User: I have two sequences, a target and a designed minibinder.
Target, an HPt domain-containing protein from Tessaracoccus: MSTVPVLDARVLGRLGDDLGDPVLLCTFVDRYADLLQSRIARVEHALAAHDLEDWHDAALSLRTSSAMAGAAALAELVSELQETVEENPLADVAWLCNDKLSSAILELKVLAEETNARLRAFVEGVTERTSRGQSPWSPA
Starting binder, 87 residues: SEAIEEIEEAIEELREAIEEAREEEDEERKKSKLQKAIDRLEKAIDESGGYEKARRLIKYLKKLSKKSPEDFAFMLDLLEIIMDIIR

Predicted starting complex, target first:
Amino acid sequence: MSTVPVLDARVLGRLGDDLGDPVLLCTFVDRYADLLQSRIARVEHALAAHDLEDWHDAALSLRTSSAMAGAAALAELVSELQETVEENPLADVAWLCNDKLSSAILELKVLAEETNARLRAFVEGVTERTSRGQSPWSPA
Amino acid sequence: SEAIEEIEEAIEELREAIEEAREEEDEERKKSKLQKAIDRLEKAIDESGGYEKARRLIKYLKKLSKKSPEDFAFMLDLLEIIMDIIR
């Protein structure tokens, strides 16, 4: 069973510490959340078009941006998809258009909705704690 | 305006360096190109005397380029935020 959280707030806390500005942290988080669906659509499109070069770039972009945003479960799921695709080189690509691929893409989309909900709640929490003079990214 | 133009040129140079780094197989060349472009942007921002939030993002980009030079999407996201701050 996976113990990887949907949102690892410690990652965002470290990013906030590195940036030193809660407004910048929230700007980044909102931007990641805004782009998440389009990044998943790019992954889906690259696989459906049998464009392995774009697939590699799209998957890398989605995984690394998710890891940096604390979207740990989503990053892990992309890693699992990368392993699956790479174990079937040449995209014996007919199988990539199969139930497995459709299932994986659906799972990404479902997880992305939960991830975005958690990220929006995190931003609201940072805003509230900042207005009260508390640490912006300490868990409540 | 002259400071802003120099900053915008440095931002575009860094964007190009990030895109080229995707295709670069030589890790040292990749890091060198990124660091040079980041340093130019930092210099342009420092000479402007403003944009404290942009300077924070550039400092973070420098750290990222040394530790995780494969995070191209994240670097581009930060760069777009810098551009929004400048404009």
Where do they meet?

Advisor: Mostly through the binder's third and fourth helices. On the target, Leu15, Leu19, Leu24, Phe28 and Met68 form a greasy surface, flanked by acidic Asp18, Asp21 and Asp57 and by basic Arg31 and Arg39. The binder's Arg22, on its first helix, pairs with Asp57. Nobody has measured binding here: structures and effects alike are computed by a prediction model.

User: Take the double mutant Arg56Lys, Ile81Val. On helix 3, Arg56 hydrogen-bonds to the backbone of target Leu19 and packs on Leu24; on helix 4, Ile81 packs on Thr27, Phe28 and Arg31. Would one anticipate it to bind the target less well than the reference?

Advisor: Yes, it is predicted to bind less well, so the start remains the reference. Lys56 gains a salt bridge with Asp21 and keeps Leu24, but loses the hydrogen bond. Val81 keeps only Thr27, probably because it is smaller.

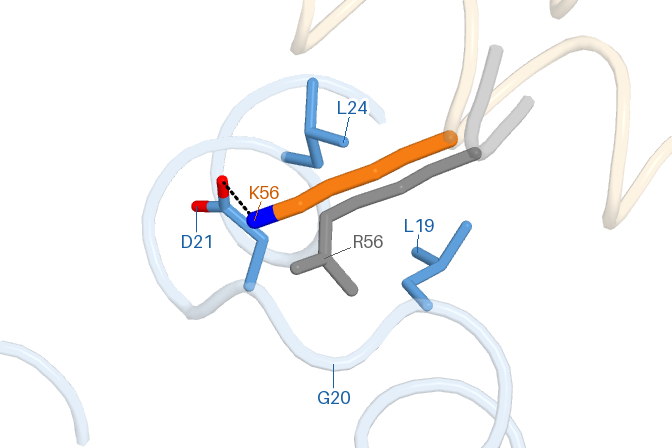
Arg56Lys near target Leu19, Gly20, Asp21 and Leu24: old side chain gray, new one orange, target blue. Throughout, dashed lines are the polar contacts of just the one model drawn; the discussion ignores those that don't recur across predictions.

User: Next, Tyr60Phe with Asp77Glu. Tyr60 sits on helix 3 against target Leu15, Asp18, Leu19 and Met68. Asp77, on helix 4, packs on Arg31 and forms salt bridges with Arg31 and Arg39. If I introduce both, does predicted binding go down?

Advisor: Yes, it is expected to drop, and the reference stays. Phe60 keeps Leu15 and Asp18 only. Glu77 keeps both salt bridges but not the packing. New salt bridges from the binder's Glu70 to target Arg63 and from Asp84 to Arg31 don't compensate. Phe lacks tyrosine's polar hydroxyl, which may matter beside Asp18.

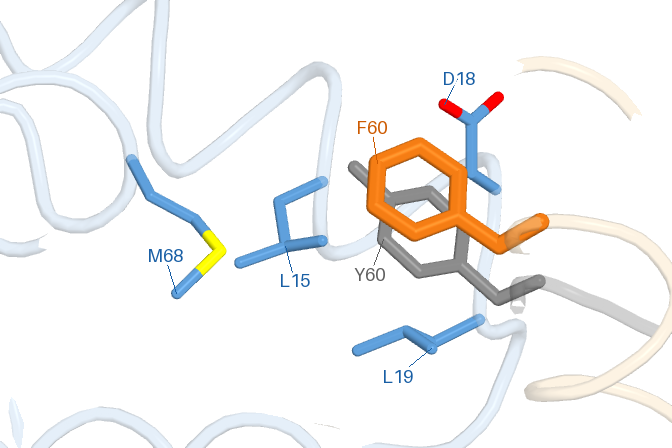
Tyr60Phe with target Leu15, Asp18, Leu19 and Met68.

User: Now Arg56Gln and Leu57Lys, neighbours on helix 3. Arg56 has the contacts you described, and Leu57 packs on target Leu24. Could you say whether the binder is predicted to attach better than before?

Advisor: No, it is predicted to attach far less well, and the reference is unchanged. The model can no longer place the two proteins together reliably, so there are no new contacts to read. A likely factor is the charge that Lys57 brings to greasy Leu24, though the pair isn't separated.

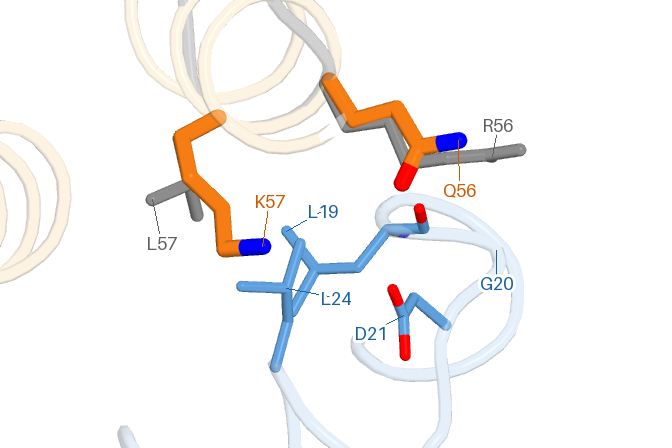
Leu57Lys and Arg56Gln, laid onto the earlier pose, near target Leu19, Gly20, Asp21 and Leu24.

User: What about Leu57Ile with Ile81Pro? The old residues are Leu57 on Leu24, and Ile81 on Thr27, Phe28 and Arg31. Would one anticipate this mutant to bind less well than the reference?

Advisor: Yes, it is expected to bind much less well, and the reference stands. Ile57 still packs on Leu24, while Pro81 keeps only Thr27. Arg56 loses its hydrogen bond to Leu19 and Asp77 its packing on Arg31, although Ile85 now reaches Leu24. Proline fits poorly inside a helix, which is the likelier problem.

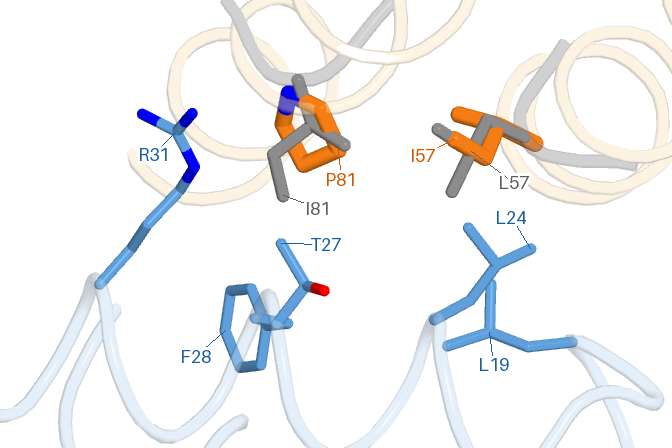
Ile81Pro and Leu57Ile with target Leu19, Leu24, Thr27, Phe28 and Arg31.

User: And Tyr60Lys plus Asp77Ala? That replaces the tyrosine on Leu15, Asp18, Leu19 and Met68, and the aspartate paired with Arg31 and Arg39. Does predicted binding go down?

Advisor: Yes, it is predicted to fall a long way, so nothing carries forward. No dependable placement remains. Alanine has no charge to offer the two target arginines, and lysine lacks an aromatic ring; either loss could contribute.

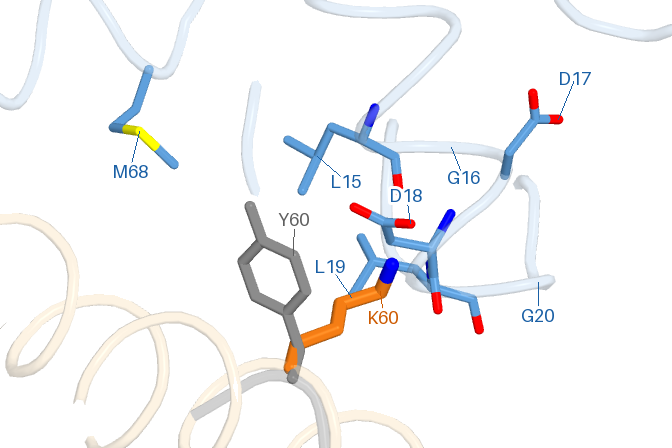
Tyr60Lys, laid onto the earlier pose, near target Leu15, Gly16, Asp17, Asp18, Leu19, Gly20 and Met68.

User: Try Lys63Ala with Asp77Pro. Lys63, on helix 3, forms a salt bridge with target Asp18; Asp77 is still the partner of Arg31 and Arg39. Is this mutant expected to attach better?

Advisor: No, it is predicted to attach far less well, and the reference holds. Again the model finds no trustworthy arrangement. Both edits remove a charge that faces an opposite charge on the target, which plausibly hurts, but their shares can't be split.

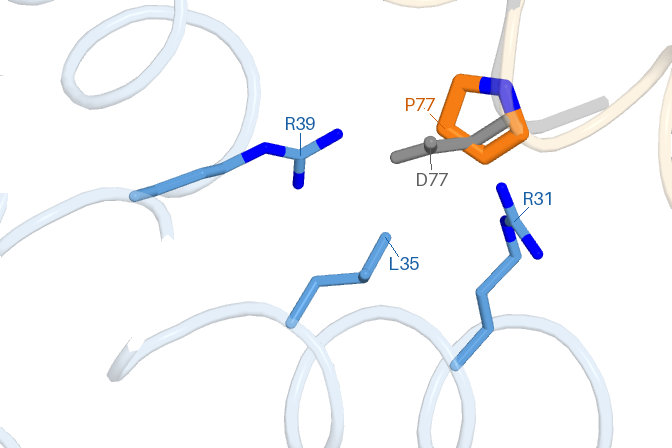
Asp77Pro, laid onto the earlier pose, near target Arg31, Leu35 and Arg39.

User: Two lysines to arginines, then: Lys53Arg and Lys63Arg, both on helix 3. Lys53 has a salt bridge with Asp21 and packs on Leu24; Lys63 has one with Asp18. Would one anticipate this mutant to bind less well than the reference?

Advisor: Yes, it is predicted to bind less well, and the reference remains. Arg53 keeps the Asp21 salt bridge and Leu24, and adds packing on Asp21 and Val23. Arg63 swaps its salt bridge for a hydrogen bond to the backbone of Asp18, perhaps the costlier change.

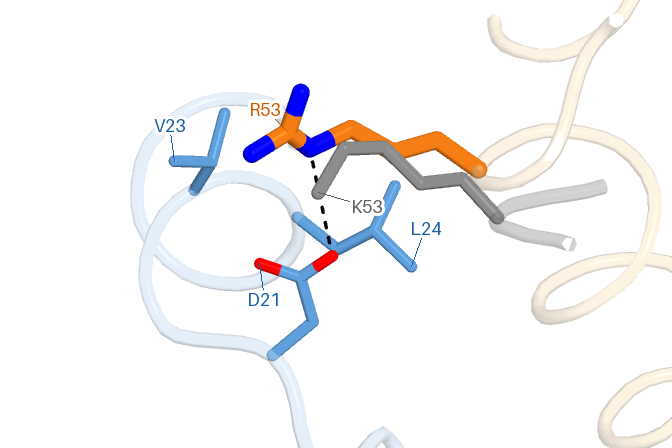
Lys53Arg with target Asp21, Val23 and Leu24.

User: Keep Lys53Arg, but pair it with Asp71Leu. Lys53 has the contacts just given, and Asp71, in the loop before helix 4, packs on target Met68. If I introduce these, does predicted binding go down?

Advisor: No, it is predicted to go up, and this mutant becomes the reference. Arg53 makes the same contacts as in the last mutant. Leu71 packs on Thr64 instead of Met68, and Arg56 loses its hydrogen bond to Leu19 yet still packs on Leu24. Dropping a negative charge beside greasy residues may help, but the two edits aren't isolated.

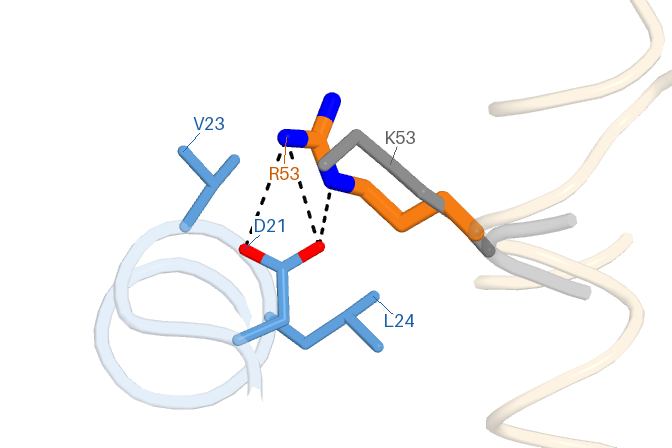
Lys53Arg, in the mutant with Asp71Leu, near target Asp21, Val23 and Leu24.

User: From that reference, Leu64Lys with Ile85Val. Leu64, on helix 3, has no steady target contact, and Ile85, on helix 4, only grazes Leu24. Is the binder predicted to attach better than before?

Advisor: No, it is predicted to attach about as before, so the reference doesn't change. Lys64 now packs on Met68, Val85 still grazes Leu24, and Arg56 adds packing on Leu19. The contacts don't explain why these additions bring no predicted gain.

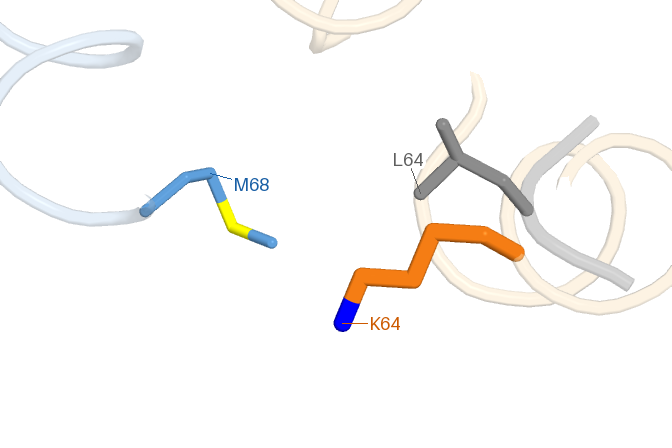
Leu64Lys with target Met68.

User: Then Phe74Leu and Ile81Asp, both on helix 4. Phe74 packs on target Phe28 and Met68; Ile81 packs on Thr27, Phe28 and Arg31. Would one anticipate this mutant to bind less well?

Advisor: Yes, it is expected to bind far less well, and the reference stays. The predicted complex loses any reliable placement. Asp81 puts a charge where a greasy side chain met Phe28, a likely cost even with Arg31 nearby.

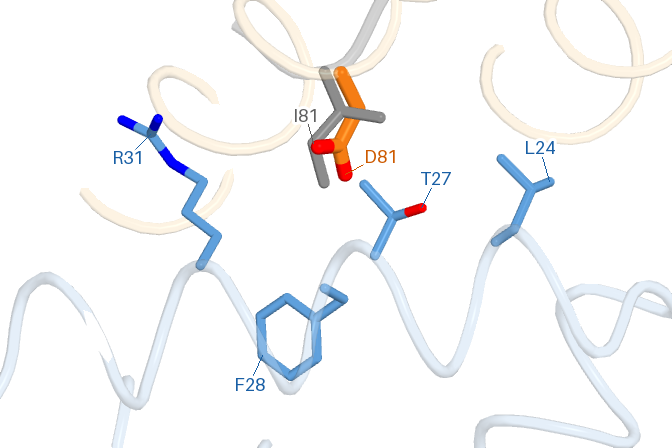
Ile81Asp, laid onto the earlier pose, near target Leu24, Thr27, Phe28 and Arg31.

User: Consider Tyr60Ser with Leu71Pro. In this reference Tyr60 packs on Leu15, Asp18 and Leu19, and Leu71 on Thr64. Does predicted binding go down?

Advisor: Yes, a large drop is predicted, and the reference is kept. No credible contacts survive at either position. Serine is much smaller than tyrosine and has no ring to cover the leucines, which probably matters; proline's share is unknown.

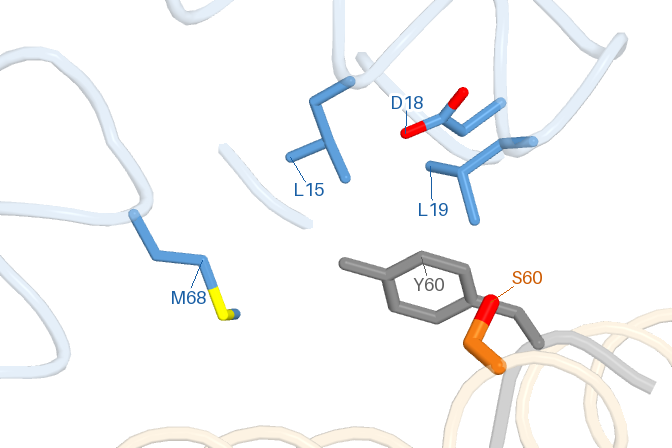
Tyr60Ser near target Leu15, Asp18, Leu19 and Met68.

User: Arg53Tyr with Arg56Lys? Arg53 packs on Asp21, Val23 and Leu24 and has the Asp21 salt bridge; Arg56 packs on Leu24. Is this mutant predicted to attach better?

Advisor: No, it is predicted to attach far less well, and the reference stands. Tyr53 touches the same three residues but, being uncharged, can't form the salt bridge. Lys56 supplies one to Asp21 and keeps Leu24, apparently without making up the loss.

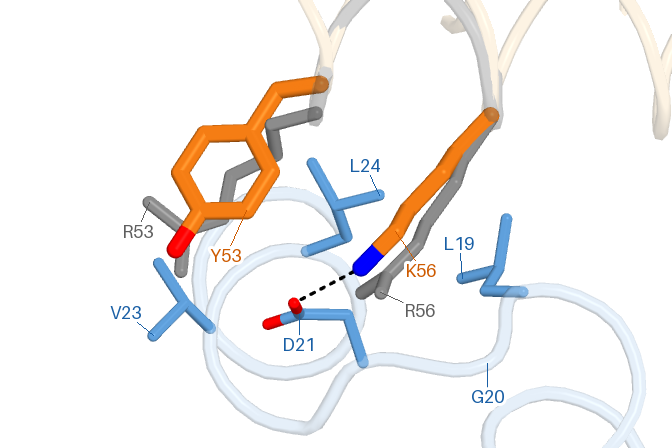
Arg53Tyr and Arg56Lys near target Leu19, Gly20, Asp21, Val23 and Leu24.

User: Now Arg56His and Ile81Leu, replacing the arginine on Leu24 and the isoleucine on Thr27, Phe28 and Arg31. Would one anticipate this mutant to bind less well than the reference?

Advisor: Yes, it is predicted to bind much less well, with no change of reference. His56 makes only glancing contact with Leu19, Gly20, Asp21 and Leu24. Leu81 loses Thr27, and Leu71 loses Thr64, though the backbone of Glu70 now hydrogen-bonds to Thr64. Histidine is shorter than arginine and often uncharged, a plausible handicap.

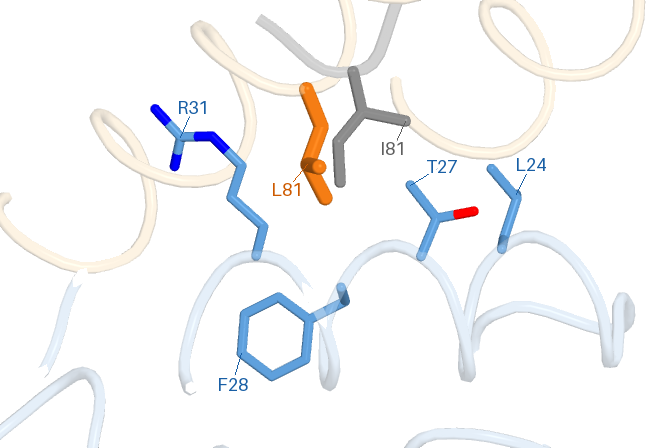
Ile81Leu with target Leu24, Thr27, Phe28 and Arg31.

User: Bring back Leu64Lys, this time with Asp84Glu on helix 4. Neither Leu64 nor Asp84 has a steady target contact. Does predicted binding go down?

Advisor: No, it is expected to rise, and this mutant becomes the reference. Lys64 packs on Met68, as it did beside Ile85Val, and Glu84 grazes Arg31. The longer acidic side chain may favor that arginine, but Asp84Glu was never tried alone.

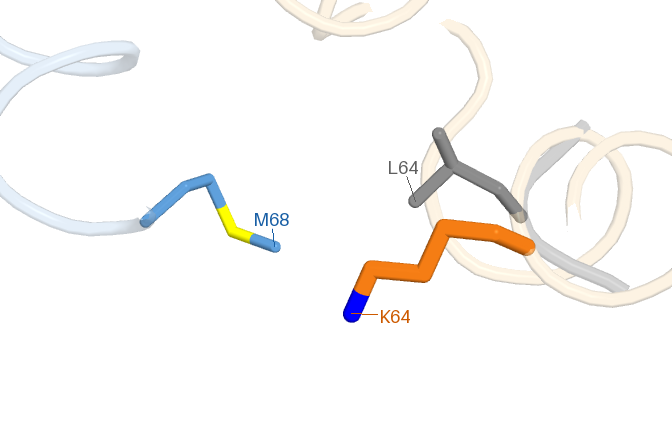
Leu64Lys, in the mutant with Asp84Glu, near target Met68.

User: Repeat Arg56Lys with Ile81Val on this new reference, where Arg56 packs on Leu19 and Leu24, and Ile81 on Thr27, Phe28 and Arg31. Is it predicted to attach better here?

Advisor: No, it is predicted to attach less well, as on the starting design, so the reference stays. Lys56 gains the Asp21 salt bridge but gives up both leucines. Val81 keeps Thr27 and Phe28, Leu78 newly packs on Phe28, and Asp77 loses its packing on Arg31. Valine's smaller size again seems a poor match.

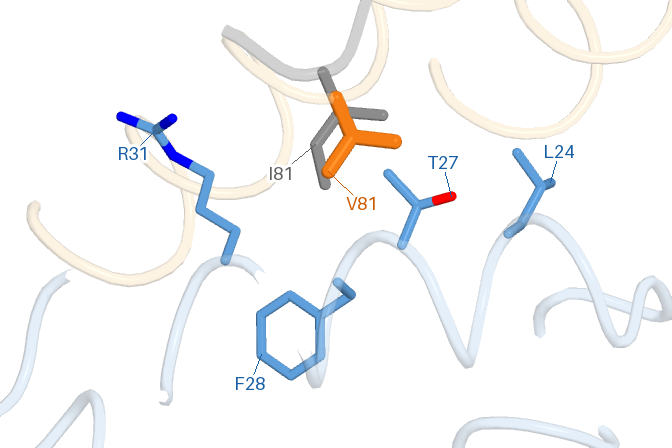
Ile81Val with target Leu24, Thr27, Phe28 and Arg31.

User: And Arg53Asn with Tyr60Phe? Arg53 holds Asp21, Val23 and Leu24, salt bridge included; Tyr60 packs on Leu15, Asp18 and Leu19. Would one anticipate this mutant to bind less well?

Advisor: Yes, it is predicted to bind far less well, and the reference is not replaced. Asn53 keeps only Leu24, having neither the charge nor the length of arginine. Phe60 keeps its contacts and even adds Met68, while Asp77 loses both its packing and its salt bridge with Arg31.

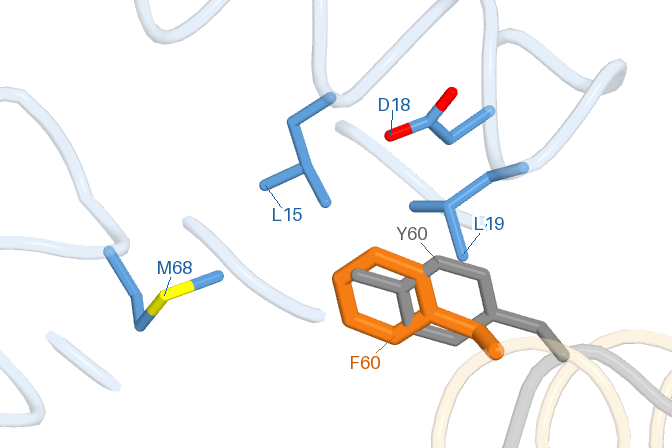
Tyr60Phe, in the mutant with Arg53Asn, near target Leu15, Asp18, Leu19 and Met68.

User: So which design finishes best?

Advisor: The one with Lys53Arg, Asp71Leu, Leu64Lys and Asp84Glu, predicted to bind far better than the start.
Final binder: SEAIEEIEEAIEELREAIEEAREEEDEERKKSKLQKAIDRLEKAIDESGGYERARRLIKYLKKKSKKSPELFAFMLDLLEIIMEIIR

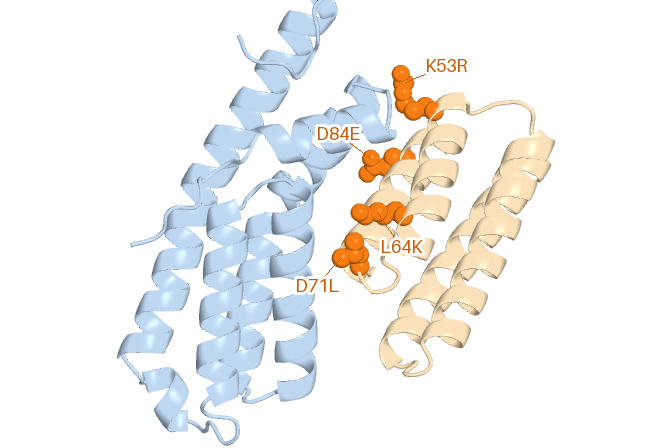
The final complex, target pale blue and binder pale orange, with side chains changed from the start as orange spheres.

User: What does this target want from a binder?

Advisor: The predictions favor arginine at 53, with its charge on Asp21 and its length along Val23 and Leu24; the mutants with tyrosine or asparagine there are predicted to fare far worse. They also favor arginine at 56, since lysine, glutamine and histidine all appear only in mutants predicted to bind less well, even when lysine gains a salt bridge. Keep a greasy residue at 57 for Leu24, tyrosine at 60 for the Leu15, Asp18 and Leu19 patch, and phenylalanine at 74 for Phe28 and Met68. Aspartate at 77 suits Arg31 and Arg39, and isoleucine at 81 suits Thr27, Phe28 and Arg31; even close substitutes there come with predicted losses. Lysine at 63 looks worth keeping opposite Asp18. At the edge, leucine at 71 and lysine at 64 belong to the best design. Avoid proline in helix 4, charge against Leu24 or Phe28, and loss of the charges facing Asp21 or Arg31. Every mutant here carries two edits, so these position-by-position lessons remain inferences.